The target is a Clp R domain-containing protein from Streptomycetaceae.

Target sequence: MSESSTAPRLKPVLGLARIEAERRGDRRIGTDHLLLALMHFPKEPPARALGATLAEGRSAMDAMDRDALRAIGVHLDMPLAPPPTRGNRRLPLNSSARSAVGESKRFADREGKGRRIEPRHLLLALLTARHPDPAADLLSALSLDPDGVRQRLAAT

Starting minibinder sequence: MSSSEKEIEKLKKKIRELLEEMAVGGVGDSRTPRALLRLARALKDEDLEKAAEKVIEEFDKKEEEEEQ

Folding the sequences together gives this model.
């Protein structure tokens, strides 16, 4: 069977974004968590196009928190939060994450009527974000150029 | 109170003031209040946690209104 006969699904990525939000104790799933979720699949086209590992993404998020606190005069050398409790809690998408999922559908529709939304369509949507969107800031913190990522994604 | 306890109370007071300022003036994104929420949890201070959560919720509500 060729690779074209098996289309990856977006739903597992959304589940992993929930896990990333829970790990950080956030109450809603944001575009930064969606971007981290894509990094859970290092052999799939979105993670390959990003080129950053999940560990690097998580570390960048931690650094961004410390930088944000430093900017308002809070200087800490301690962990920012205890490990979050894994619960059965449902976490809704925030507004920007909902918009990114909606844009993913638009990218899929441009490729053909009835095209299933795939993780690569989510990446395309996330790459359109601009500061102060959390995904845009995470990409910047990883020194990832959205145009470069898009070009690498197209080559897969 | 010990010297370490005095430093923690001083930090909590600063965080409370920052969160009050954000509640009045609003925030342009949720990164800083999310970082403060994580810090409040590390400090085990439920009042600071609630204050940070309120700032984040008001930001989320504002974003939802802008979708219309």
């Amino acid at each position: 069977m060729s690779e074209s006969s098996t289309a990856p699904r977006l739903k597992p990525v959304l589940g992993l974004a929930r896990i990333e939000a829970e790990r950080r104790g956030d109450r809603r799933i944001g575009t930064d968590h969606l971007l981290l979720a894509l990094m859970h699949f290092p052999k799939e086209p979105p993670a390959r196009a990003l080129g950053a590992t999940l560990a690097e993404g998580r570390s960048a998020m931690d650094a961004m928190d410390r930088d944000a606190l430093r900017a308002i005069g809070v200087h800490l050398d301690m962990p920012l939060a205890p490990p979050p409790t894994r619960g059965n809690r449902r976490l809704p998408l925030n507004s920007s994450a909902r918009s990114a999922v909606g844009e993913s559908k638009r990218f899929a529709d441009r490729e053909g009527k009835g095209r299933r939304i795939e993780p690569r369509h989510l990446l395309l949507a996330l790459l359109t974000a601009r500061h102060p969107d959390p995904a845009a800031d995470l990409l910047s913190a990883l020194s990832l150029d959205p145009d470069g990522v898009r070009q690498r994604l197209a080559a897969t | 109170m010990s010297s370490s306890e005095k430093e923690i109370e001083k930090l909590k007071k600063k965080i409370r003031e920052l969160l009050e300022e954000m509640a009045v003036g609003g925030v342009g994104d949720s990164r800083t209040p999310r970082a403060l929420l994580r810090l409040a949890r590390a400090l085990k201070d439920e009042d600071l946690e609630k204050a940070a959560e309120k700032v984040i919720e008001e930001f989320d509500k504002k974003e939802e209104e802008e979708e219309q």

All structures and binding changes here come from computational predictions of each variant's interface, not from measurements.

Carrying R41Y in helix 2, the binder is predicted to attach to the target more firmly. Like the arginine, the tyrosine rests against the target's G25 and hydrogen bonds to its backbone, but it also reaches the target's P83. Aromatic rings pair well with proline, which may explain the gain. The binder's D60 also picks up contacts with the target's N94 and S95. This variant becomes the working design.

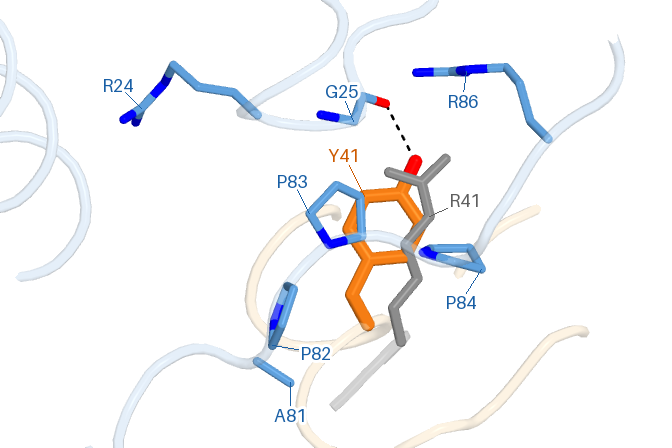
R41Y near the target's G25 and P83, with the old side chain in gray, the new one in orange and target residues in blue. The close-ups each come from a single predicted structure, whose polar contacts are dashed; a bond that most other predictions lack is treated as absent in the text.

The variant with R38Y, E53S and E57K is expected to bind far less avidly than the working design. In helix 2, residue 38 trades salt bridges with the target's D26 and D65 for packing along its L80 to P83 loop. In helix 3, salt bridges to the target's R27 and R28 disappear, and the new lysine brings a positive charge close to R27. The binder shifts, perhaps because so much charge pairing goes at once.

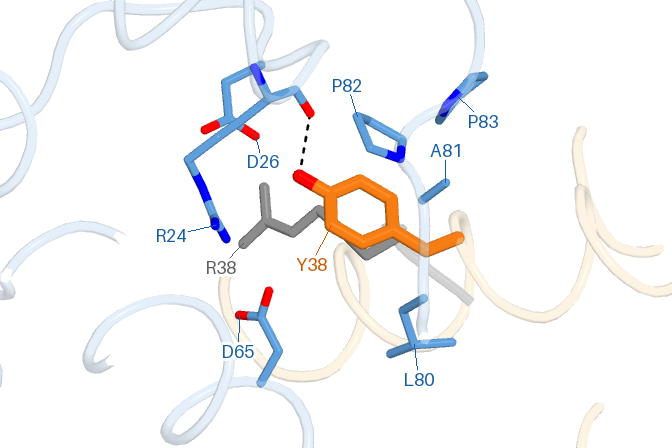
R38Y among the target's R24, D26, D65 and L80 to P83.

A35R, E53G and E63Q together are flagged in the prediction as probably much looser. The arginine in helix 2 forms a salt bridge with the target's D65, yet the binder moves and its T32 leaves the target's I72. In helix 3, glycine gives up the salt bridge to the target's R27, while residue 63 had little contact to lose. Crowding at position 35 is a plausible cause, though the three effects cannot be separated.

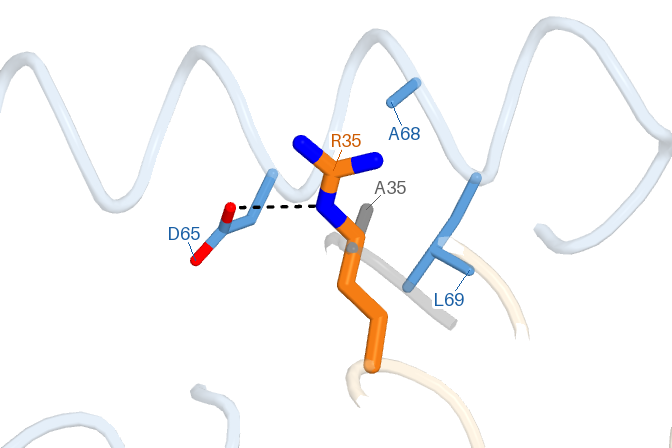
A35R beside the target's D65, A68 and L69.

Once R34K is made in helix 2, the modelled interaction is preserved at about its previous strength. Lysine still touches the target's D26 but lacks the arginine's salt bridges to D26 and D32. The binder's R31 switches from the target's D137 to D32, which may compensate. The working design keeps R34.

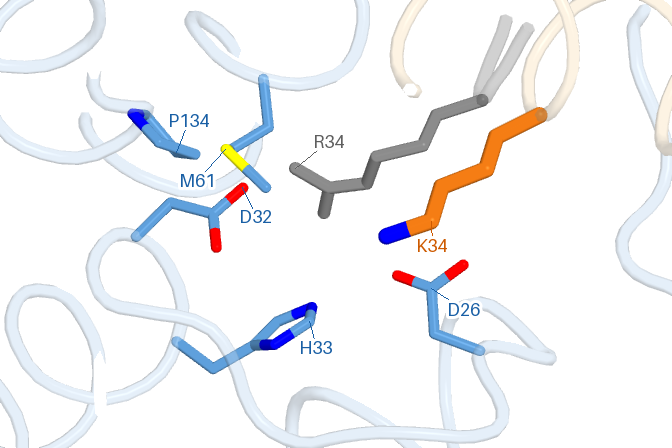
R34K with the target's D26, D32 and H33.

Taken as a set, L39A, E64Q and E67A are predicted to tighten binding. The smaller residue 39 in helix 2 stays against the target's L69 and lets go of L76, while the binder's L11, I15 and A42 gain contacts with the target's L76, V74 and M78, respectively. The helix 3 mutations remove a salt bridge to the target's R98 and a hydrogen bond to its S99. Trimming the leucine may let the hydrophobic loop settle closer, but no mutation can be credited alone. All three join R41Y in the working design.

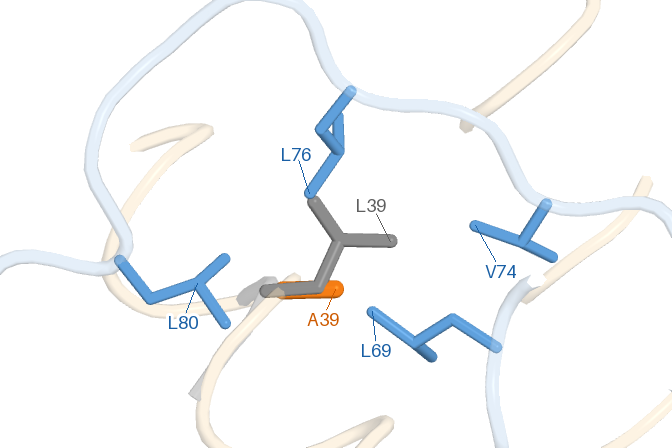
L39A facing the target's L69, V74, L76 and L80.

Carrying T32V, A35N and R38K, all in helix 2, the binder is predicted to hold on far less firmly. Valine only grazes the target's I72, where threonine was well seated. Asparagine puts a larger, polar group in alanine's place against the target's D65 and L69, while lysine retains the salt bridges to D26 and D65. The binder's K14 also loses its hydrogen bond to the backbone of the target's G73, suggesting a disturbed fit beyond the mutated sites.

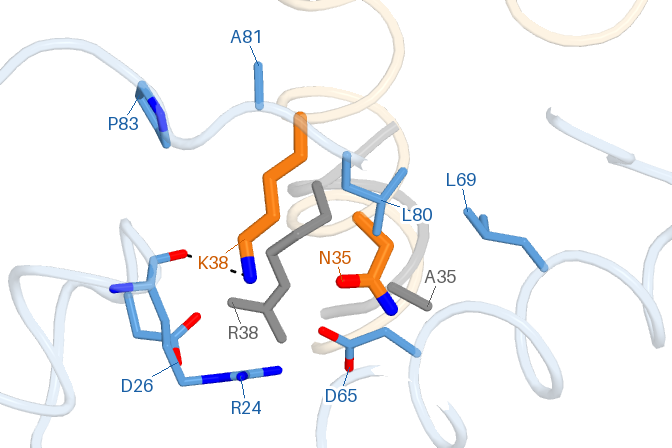
R38K and A35N near the target's D26, D65, L69 and L80.

The L18N variant is expected to bind about as well as the working design. Leucine and asparagine both lie against the target's I72 from helix 1, so this contact does not seem to require a hydrophobic side chain. L18 stays.

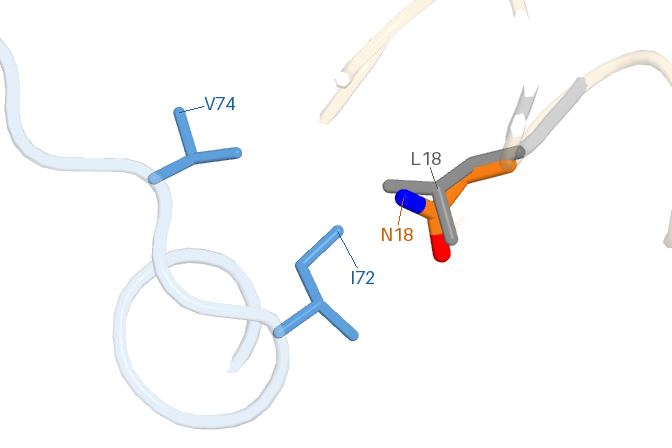
L18N next to the target's I72 and V74.

For L11R, D29P and R38I, the prediction flags much looser binding. In helix 1, residue 11 exchanges hydrophobic contact with the target's L76 for a salt bridge to D77 and a hydrogen bond to the H75 backbone. Proline in the binder's loop loses touch with the target's P132, and isoleucine cannot form the arginine's salt bridges to the target's D26 and D65. The binder changes position, and the new polar contacts apparently fail to offset the combined losses.

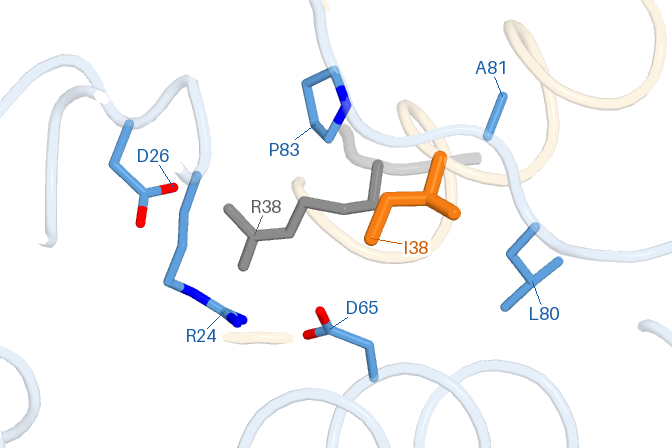
R38I among the target's D26, D65, L80 and P83.

Once E57K is made by itself, the computed interaction is essentially unchanged. Reversing this helix 3 charge breaks a salt bridge with the target's R28, although the lysine still lies alongside it. The binder's E53 moves its own salt bridge from the target's R27 to R28, suggesting that these charges can readily change partners. The mutation is not kept.

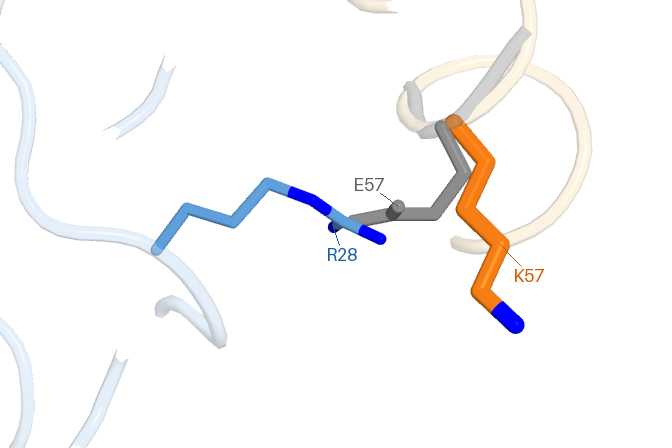
E57K beside the target's R28.

Taken alone, A39D is predicted to make binding far less tight. Alanine sits against the target's L69, whereas aspartate meets L76, and the binder's T32 and L36 both come away from the target's I72. A carboxylate is costly to strip of water, and the surrounding leucines offer it no charged partner, which probably accounts for the loss.

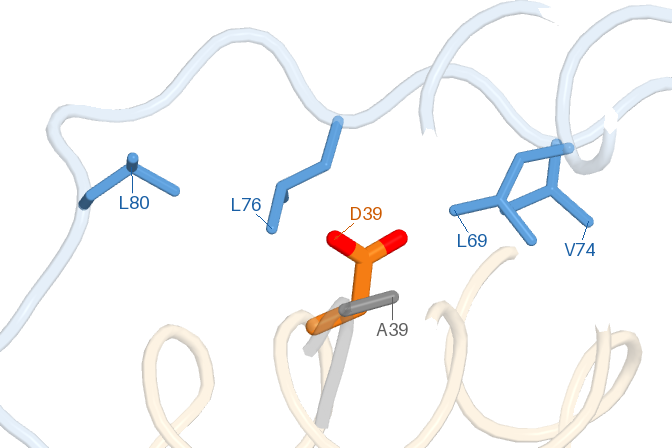
A39D facing the target's L69, V74, L76 and L80.

Carrying A35H, Y41T and A42Y, the binder is expected to attach far less firmly. In the working design, these helix 2 positions meet the target's D65 and L69, its G25 and P83, and its M78 and L80, respectively. The variant cannot be placed reliably on the target, so there are no new contacts to interpret. Two bulky rings in place of alanines may obstruct the fit, and removing Y41 may add to the cost.

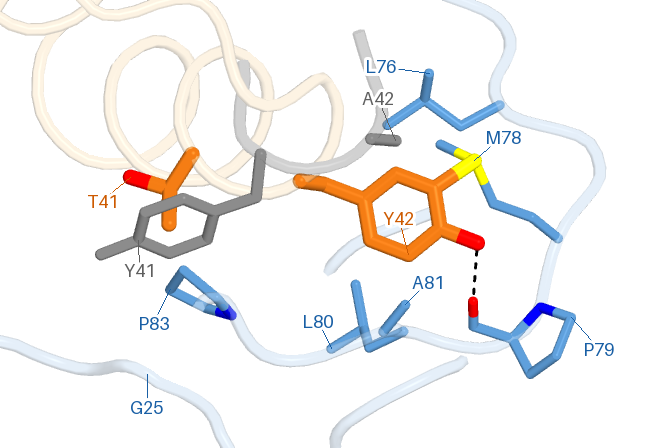
A42Y and Y41T with the target's G25, M78, L80 and P83.

The I15V variant is predicted to bind about as avidly as the working design. Valine is one carbon smaller but still reaches the target's V74 from helix 1, and the other contacts hold. The working design retains I15.

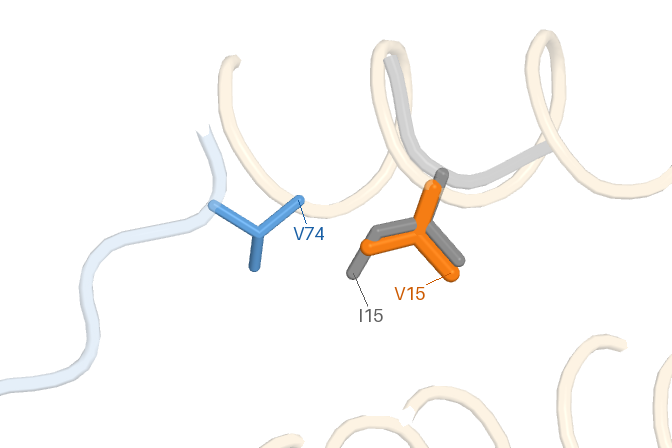
I15V next to the target's V74.

The combination of D29S, R34K and R38Y is flagged as probably far looser in the modelled complex. Serine only brushes the target's P132, and residues 34 and 38 lose their salt bridges to the target's D26, D32 and D65. The new tyrosine hydrogen bonds to D26 and reaches the target's P82 and P83, but the binder's Y41 separates from the target's G25. Removing both arginines may leave this acidic patch with too few partners.

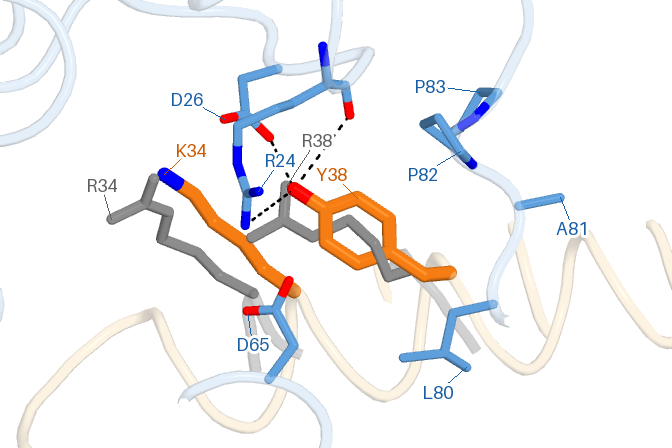
R38Y and R34K near the target's R24, D26, D65 and L80 to P83.

Once E53S is made in isolation, the predicted interaction stays about the same. Serine gives up the glutamate's salt bridge and scarcely reaches the target's R27, with no change elsewhere. This helix 3 charge pair therefore looks dispensable, but removing it brings no gain and E53 stays.

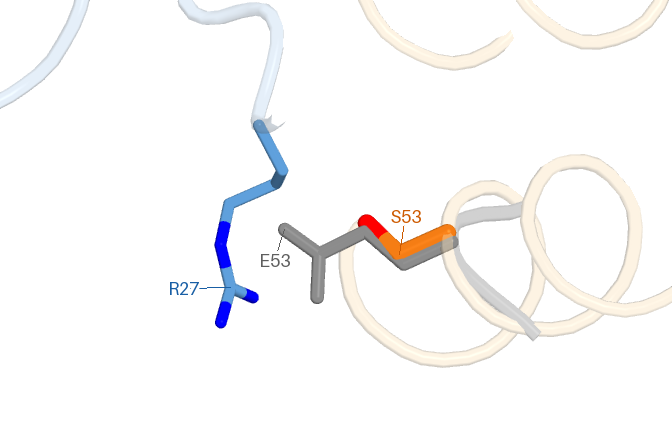
E53S beside the target's R27.

Taken alone, the A35N variant is expected to bind much less tightly. Asparagine touches the target's D65 and L69 just as alanine does, but the binder's K14 loses its hydrogen bond to the target's G73, and its D29 and T32 part from the target's P132 and I72. The larger side chain seems to wedge the surfaces apart. This mutation could be enough to explain the earlier loss with T32V and R38K.

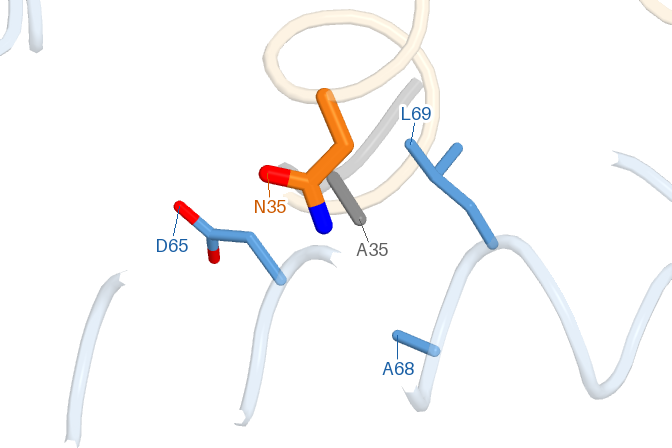
A35N against the target's D65, A68 and L69.

Carrying only R38Y, the binder is predicted to attach with about equal firmness, and the mutation is not adopted. Tyrosine loses the salt bridges but hydrogen bonds to the target's R24 and D26 and lies against its D65 and L80. The binder's R31 forms a salt bridge with the target's D65, possibly covering for the missing charge. The large losses in the earlier R38Y variants thus seem to depend on the other sequence differences.

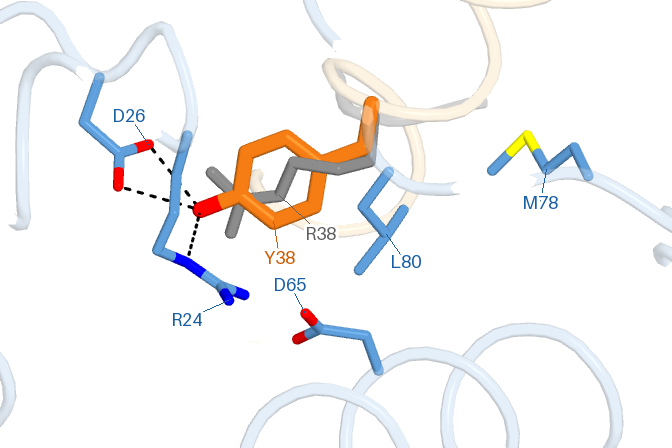
R38Y among the target's R24, D26, D65, M78 and L80.

The R38K variant is expected to bind about as well as the working design. Lysine preserves the salt bridges to the target's D26 and D65 and the contact with its L80, so it appears to do much the same job as arginine. R38 remains.

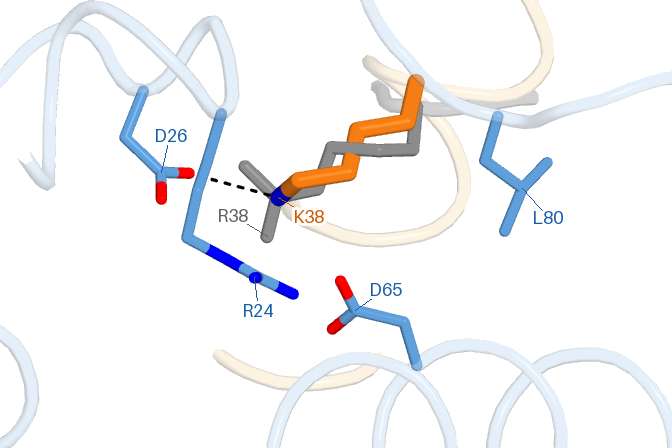
R38K with the target's R24, D26, D65 and L80.

The best design overall carries L39A, R41Y, E64Q and E67A. Its interface is modelled with confidence, and it is predicted to bind more tightly than the starting minibinder.

Final sequence: MSSSEKEIEKLKKKIRELLEEMAVGGVGDSRTPRALLRAAYALKDEDLEKAAEKVIEEFDKKEQEEAQ

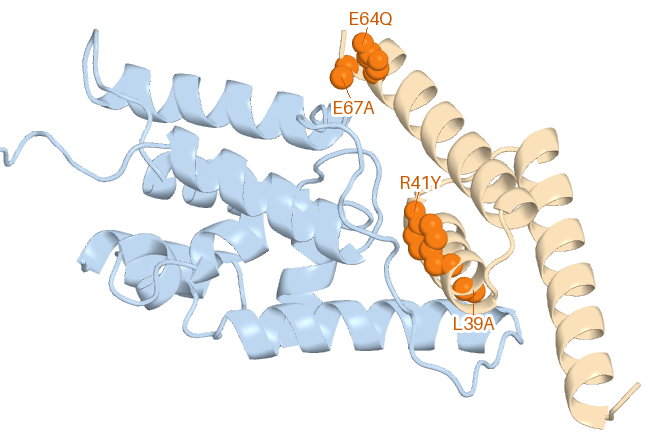
The final complex, with the target in pale blue, the binder in pale orange and the mutated side chains as orange spheres.

The predictions favor a binder whose helix 2 fits closely against the target's D65, L69 and I72 and the hydrophobic loop that follows. Alanine suits binder positions 35 and 39: every variant that enlarges residue 35 fares far worse, as does aspartate at 39. Nearby, the binder's T32, L36, A42 and L43 extend the packing, while L11 and I15 in helix 1 meet the target's L76 and V74. At binder position 41, tyrosine is preferred to arginine, apparently because it adds contact with the target's P83 while keeping the hydrogen bond to G25.

The charged contacts are more forgiving. Binder positions 34 and 38 face the target's D26, D32 and D65 and suit arginine or, one at a time, lysine, with tyrosine also tolerated at 38. The binder's E53 and E57 complement the target's R27 and R28, though either can be replaced singly. The predictions thus favor keeping the center small and nonpolar and the surrounding charges broadly matched, while avoiding bulk at position 35, negative charge at 39 and the replacement of several of these charged residues at once.